# Interface variants of a nanobody designed against N-acetyltransferase GCN5

Target, GCN5: MSLPIRTARVEDAAAIHAIYAPSITHGVATFETELPGVDAMAGRILARLQHYPWLVWEEAGDVLAYAYAGRFRERAAYDWIAETSIYVRDDAQRRGIARRLYGVLLDVMREQGLTQAVGVITLPGTVSVAMHEAMGFTPAGVWRQSGYKLGQWWDVGVWQKELQPAANPPRPVTPFPRLAPAQRQTPLDHGDDALG

Starting nanobody: QVQLQESGGGLVQPGGSLRLSCAASGFNSRDDVMSWVRQAPGEGREWVSGIVIDTDFTDYADSVKGRFTIARDNVKNTLYLLMDSLKSDDTAVYYCAKYTVKLGGSDDTDKTSWGQGTQVTVSS

Co-folded model of the target and the binder:
Amino acid sequence: MSLPIRTARVEDAAAIHAIYAPSITHGVATFETELPGVDAMAGRILARLQHYPWLVWEEAGDVLAYAYAGRFRERAAYDWIAETSIYVRDDAQRRGIARRLYGVLLDVMREQGLTQAVGVITLPGTVSVAMHEAMGFTPAGVWRQSGYKLGQWWDVGVWQKELQPAANPPRPVTPFPRLAPAQRQTPLDHGDDALG
Amino acid sequence: QVQLQESGGGLVQPGGSLRLSCAASGFNSRDDVMSWVRQAPGEGREWVSGIVIDTDFTDYADSVKGRFTIARDNVKNTLYLLMDSLKSDDTAVYYCAKYTVKLGGSDDTDKTSWGQGTQVTVSS
Repeated sequence: MSLPIRTARVEDAAAIHAIYAPSITHGVATFETELPGVDAMAGRILARLQHYPWLVWEEAGDVLAYAYAGRFRERAAYDWIAETSIYVRDDAQRRGIARRLYGVLLDVMREQGLTQAVGVITLPGTVSVAMHEAMGFTPAGVWRQSGYKLGQWWDVGVWQKELQPAANPPRPVTPFPRLAPAQRQTPLDHGDDALG
Repeated sequence: QVQLQESGGGLVQPGGSLRLSCAASGFNSRDDVMSWVRQAPGEGREWVSGIVIDTDFTDYADSVKGRFTIARDNVKNTLYLLMDSLKSDDTAVYYCAKYTVKLGGSDDTDKTSWGQGTQVTVSS
């Protein structure tokens, strides 16, 4: 009944690292140019989970994808907006995993009281752009020729989605570990075959 | 800048115990993770345990769960690794590491400070 989605654990660091590594060496989904060690990835998972969700899609012990939220900006006025990231293993693409995993991530972010999500996409990024727009994100700007990687300059686009109406004044965001267990687990499947 | 200095390594018999210490200085960041990382001869680095400075949340690699305990003394600004039920597979140089993790979305900046390491040898 539920999707094969769970909270990441430190033991996932090697699998997550393996999914991430091609983006460092062969792609522009990240502008990170040096692959972190698996130990550094474990540190990232541990630290991020103290504030934001980090979710994995796991089938029969194999991690096929991961998604996480992160701080948009340091100043407290930005506490209600967060940046999201998603990576799917090359051999697991085109199965609707990205949309379903991202949907659960956004639901958890909503439970935290976050009101805005942003995706940062290296352009043209046609597949990523299409996926974000299908999930209700809209363009919020383009930074022209703002990243240099793989011997060329790249444009970077920002896509934004309202998660929920913002209260005035807003309530404090609930850190991920302080969500109730039901709020941290996957919600019921909402007919996700149409997302695929 | 953070300076890290490990101590407490040595030779111990299988089943024995050791306590490693890491003196830290010169930092404050809510997003820091302090970790123990080990490297056996001819092997890559293996993350052993970590503690998130802001929350004191701890976690462990499966290989050491139930045998090792990470702890911090806030007064002494010292990180510890209490190692029990030591095995020959635990033989390694143990490093204290500090990761300054930006929680920013798509781009993480990995800033790592390392100590010089302390040798742990488990043999009869």

The site comprised a helical face of the target, including Asp39 to His51, and adjacent strands and loops bearing Tyr68, Arg71 and Glu83. All structures and binding outcomes were in silico predictions from a model of the interface, not measurements. Each variant was built on and compared with the baseline, the best design up to that point. Swaps refer to the binder, and numbering is sequential along each chain.

## CDR3 and its neighbouring loops

In the starting binder, Thr55 grazed target Gln50, and Tyr99 lay against target Asp39 and Ala40, hydrogen-bonding to the former. Leu103 nestled among target Ala47, Arg48, His51 and Arg71, with backbone hydrogen bonds to both arginines. For T55H+Y99W+L103N, the predicted call was far worse. No reliable pose emerged. Losing leucine's nonpolar packing may have contributed, but no swap was isolated.

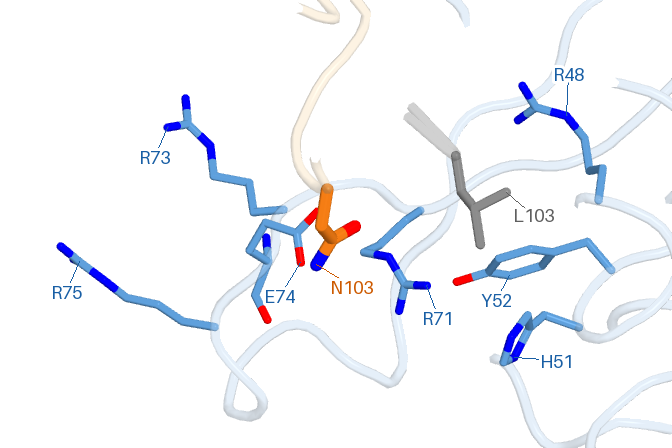
L103N overlaid on the baseline pose, with the old side chain gray, the new one orange, and target residues including Arg48, His51 and Arg71 blue. The close-ups each come from a single predicted structure, whose polar contacts are dashed; the text goes by what most predictions agree on, which may be fewer bonds.

R30I+Y99R+L103D altered the same CDR3 pair along with CDR1 Arg30, which sat near the like-charged target Arg71. Introducing these swaps sharply lowered predicted affinity. The binder could not be placed with confidence; charges at two packing positions plausibly outweighed any relief of repulsion.

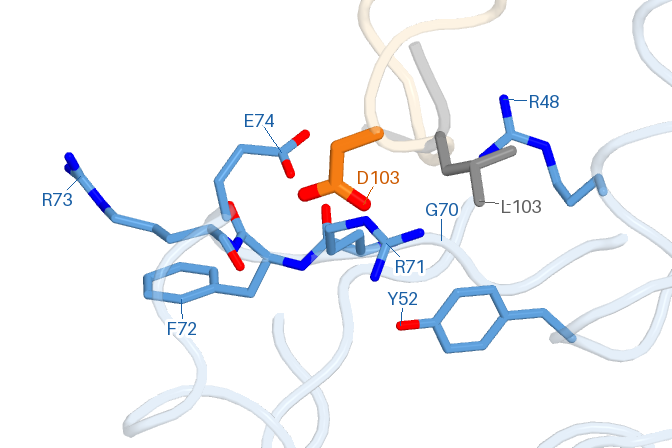
L103D overlaid on the baseline pose, near target Arg48, Arg71 and Glu74.

T109D replaced a CDR3 threonine that had no persistent target contact. Its computed effect on binding was neutral. The aspartate likewise found no partner, and binder Asp107 lost its hydrogen bond to target Thr30 at no evident cost.

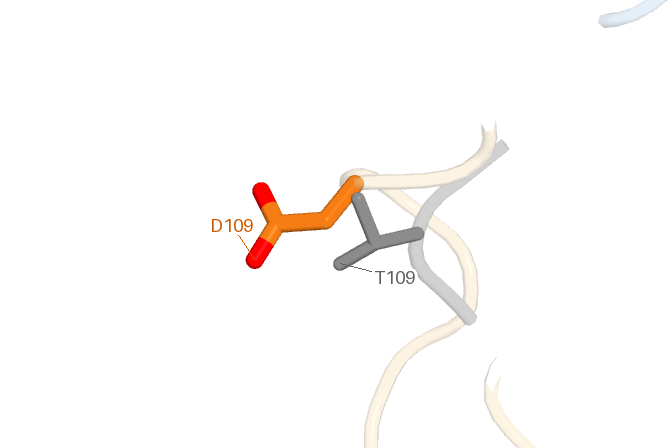
T109D, with no target residue close enough to draw.

V52I+S106G+D108N changed CDR2 Val52, which rested on target Leu46 and Gln50, and two CDR3 residues: Ser106, hydrogen-bonded to target Glu83, and Asp108, salt-bridged to target Arg48. The combination compromised predicted affinity. Its pose was uncertain, although removing the hydroxyl and the negative charge would be expected to weaken those polar links.

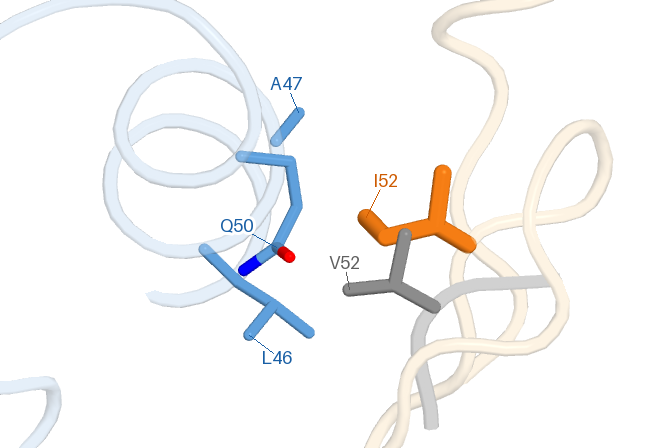
V52I beside target Leu46, Ala47 and Gln50.

In CDR2, Gly50 lightly touched target Leu46 and Phe57 covered target Leu46 and Gln50, while CDR3 Val101 met target Arg44 and Ala47. After G50A+F57Y+V101Y, modelled binding moved steeply downward. No dependable pose was obtained. All three swaps added bulk, so crowding was a possible cause.

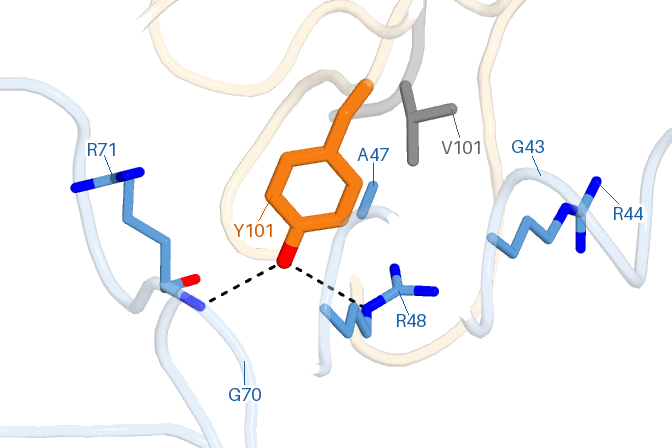
V101Y near target Gly43, Arg44, Ala47 and Arg48.

D59P+Y99F+L103F changed CDR2 Asp59, which skimmed target Val10 and Leu46, together with Tyr99 and Leu103 on the target's helical face. The predicted call was far worse, and the new contacts could not be assigned. Backbone restriction by proline, loss of the tyrosine hydroxyl or a bulkier residue 103 could each have contributed.

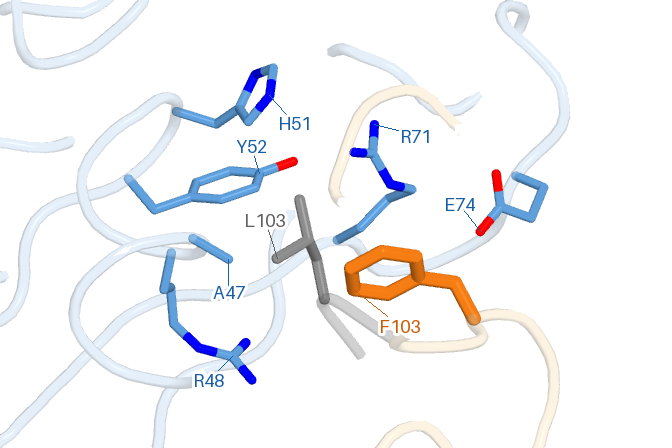
L103F overlaid on the baseline pose, near target Ala47, Arg48, His51 and Arg71.

## Acidic residues in CDR1 and CDR3

CDR1 Asp31 formed a salt bridge with target Arg71 but also lay near the like-charged target Glu74. Introducing D31L kept predicted affinity about the same. Leucine made no lasting contact, so the lost attraction and lost repulsion may have cancelled.

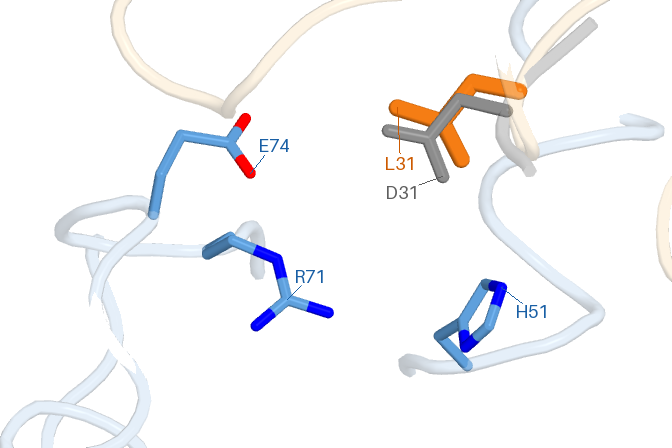
D31L near target His51, Arg71 and Glu74.

CDR3 Asp110 made only glancing contact with target Pro36, Ala40 and Arg44. The computed effect of D110T on binding was favorable, and this variant became the baseline. Thr110 packed against target Ala40 and hydrogen-bonded to target Arg44, suggesting that a small side chain with both methyl and hydroxyl groups suited this spot better than a carboxylate. Elsewhere, binder Arg30 took over from Leu103 in packing against target Arg71.

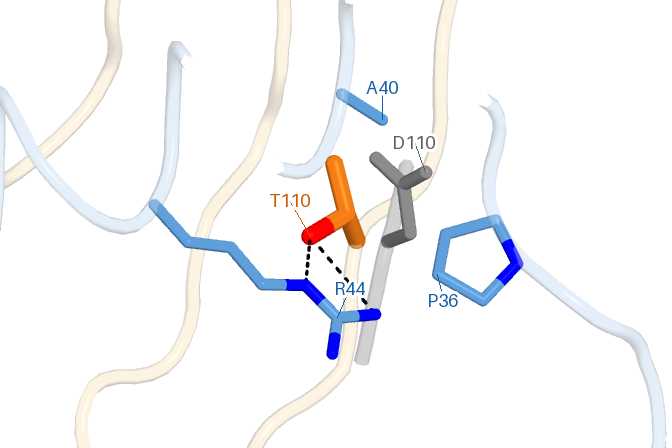
D110T beside target Pro36, Ala40 and Arg44.

## CDR2 and CDR3 along the helical face

Binder Gly50 lay just within reach of target Leu46. On its own, the G50A swap compromised predicted affinity. Alanine added no substantial contact, while framework Trp47 lost its packing against target Ala42, perhaps because the extra methyl disturbed the neighbouring fit.

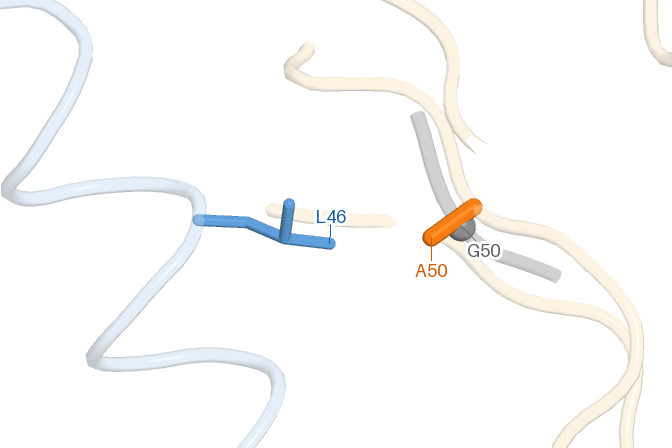
G50A beside target Leu46.

Binder Val52 rested on target Leu46 and Gln50. After V52Y, modelled binding moved upward, and the swap was carried forward. Tyrosine kept those contacts, extended onto target Ala47 and His51, and hydrogen-bonded to the histidine, which binder Asp54 and Leu103 now also engaged. This broader coverage probably outweighed the loss of CDR1 contacts with target Arg71.

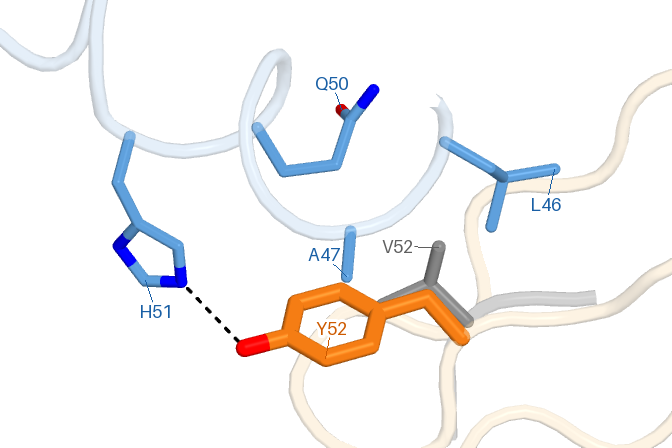
V52Y beside target Leu46, Ala47, Gln50 and His51.

In this baseline, binder Thr109 brushed target Glu32 and Arg44. For T109D, the predicted call was no appreciable difference, and the swap was not kept. Asp109 had no stable partner, and a new salt bridge between binder Asp108 and target Arg44 brought no evident net benefit.

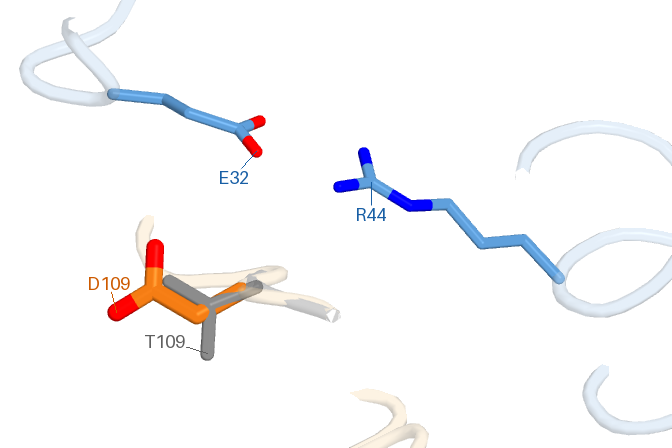
T109D near target Glu32 and Arg44.

Binder Asp59 only skirted target Val10 and Leu46. Introducing D59W greatly lowered predicted affinity. Tryptophan did pack against target Leu46, but framework Arg45 lost its salt bridge to target Asp39, and binder Val33 and Tyr52 lost packing against target Gly43 and His51, respectively. The large ring may have shifted the binder on the helix.

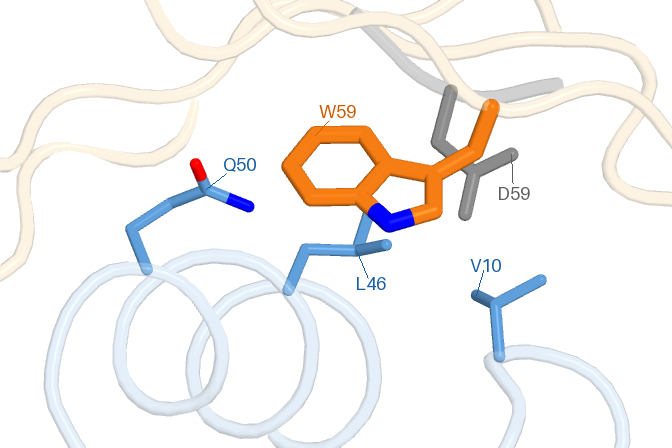
D59W near target Val10, Leu46 and Gln50.

Y52V+V101I+T109D replaced Tyr52, which spanned target Leu46 to His51, Val101, which leaned on target Arg44, and the loosely engaged Thr109. The computed effect on binding was favorable, and all three swaps entered the baseline. Val52 retained target Leu46 and Gln50, Ile101 packed against target Gly43 and Ala47, and Asp109 approached the like-charged target Glu32. Binder Asp31 gained a hydrogen bond to target His51. Isoleucine may have better filled the space over two small helix residues, but it was never tested alone, so the gain belonged to the combination.

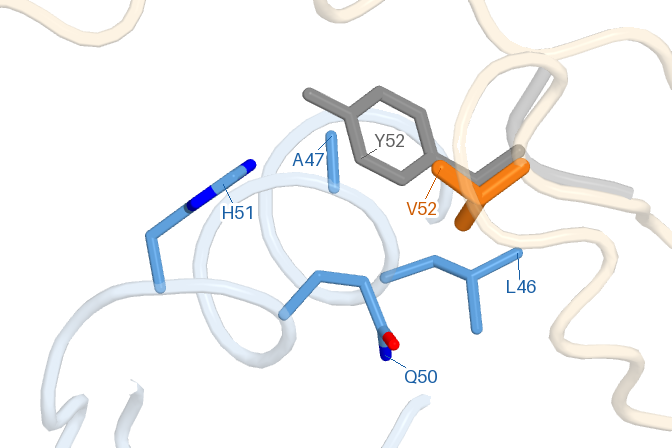
Y52V beside target Leu46, Ala47, Gln50 and His51.

## Around target Gln50, His51 and Arg71

CDR2 Thr55 now both packed against and hydrogen-bonded to target Gln50. The T55S swap severely compromised predicted affinity. Serine kept the hydrogen bond but lost the packing. In CDR3, Leu103 lost its backbone bond to target Arg71, and Ser106 its contact with target Val120. Although other contacts formed, threonine's methyl apparently helped to seat the wider interface.

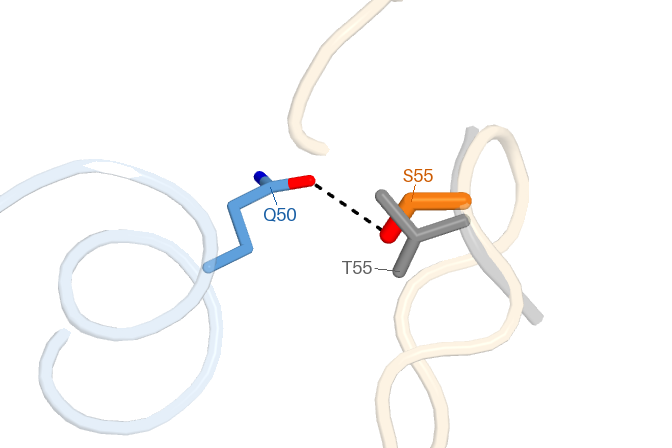
T55S beside target Gln50.

Binder Asp31 now held target His51 by a hydrogen bond and target Arg71 by a salt bridge. After D31L, modelled binding moved downward. Leucine again found no partner, and binder Arg30 lost its packing against target Arg71 and its salt bridge to target Glu74. The previously neutral swap probably mattered here because the aspartate supported a richer polar network.

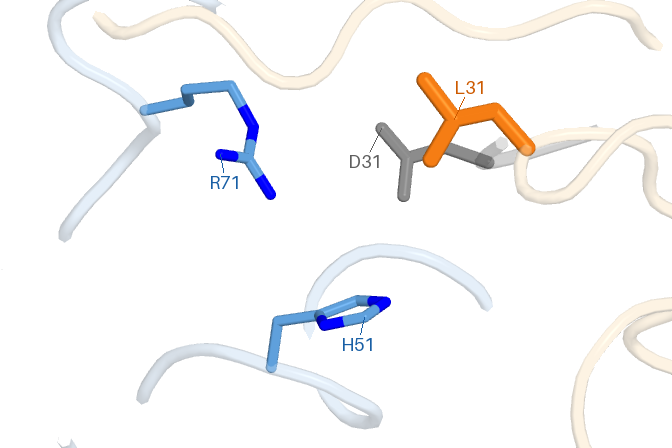
D31L near target His51 and Arg71.

I51V+Y99R+G104A changed CDR2 Ile51, at the fringe of target Leu46, Tyr99, on target Asp39 and Ala40, and CDR3 Gly104, whose backbone hydrogen-bonded to target Arg48. The predicted call was far worse. Val51 stayed peripheral, Arg99 kept only target Ala40, and Ala104 traded its hydrogen bond for packing against target Arg71. Binder Thr55 also lost its hold on target Gln50. The missing hydrogen bonds offered a plausible explanation, without singling out any swap.

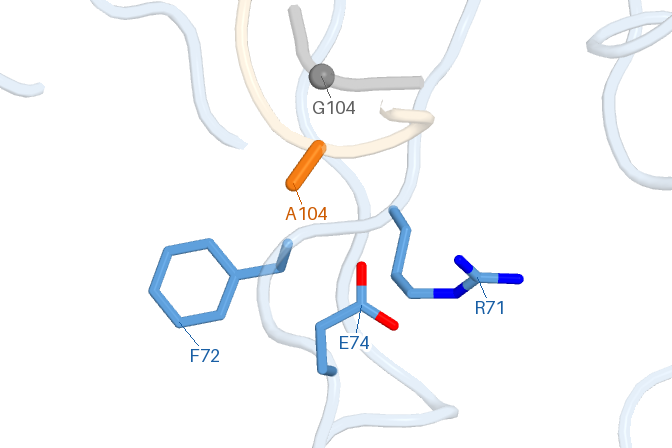
G104A near target Arg71, Phe72 and Glu74.

## The interface as a whole

The best design carried V101I+T109D+D110T relative to the start. It had a confidently modelled interface and far better predicted binding than the starting nanobody.

Final nanobody: QVQLQESGGGLVQPGGSLRLSCAASGFNSRDDVMSWVRQAPGEGREWVSGIVIDTDFTDYADSVKGRFTIARDNVKNTLYLLMDSLKSDDTAVYYCAKYTIKLGGSDDDTKTSWGQGTQVTVSS

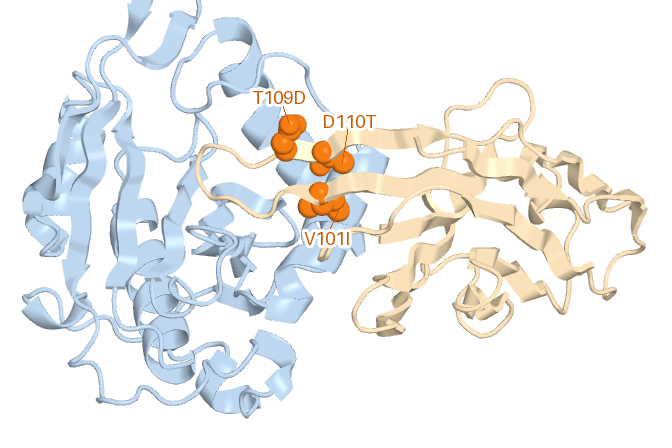
The final complex, with the target pale blue, the binder pale orange, and side chains that differ from the start as orange spheres.

The predictions favored close packing along the target's helical face: binder Trp47 and Tyr99 around target Asp39, Ile101 over target Gly43 and Ala47, Leu103 against target Ala47 and Arg48, and Phe57 with valine or tyrosine at position 52 over target Leu46 and Gln50. Threonine was preferred to serine at binder position 55 and to aspartate at 110.

The favored design also paired binder Asp31 with target His51 and Arg71, and Asp108 with target Arg44 and Arg48. Its Leu103 to Ser106 stretch supplied backbone hydrogen bonds to target Arg48, Tyr68, Arg71, Glu83 and Ser85.

The predictions disfavored added bulk at binder positions 50 and 59, and leucine at 31 once that polar network had formed. Every variant that replaced Tyr99 or Leu103 also fared far worse, although neither residue was changed alone.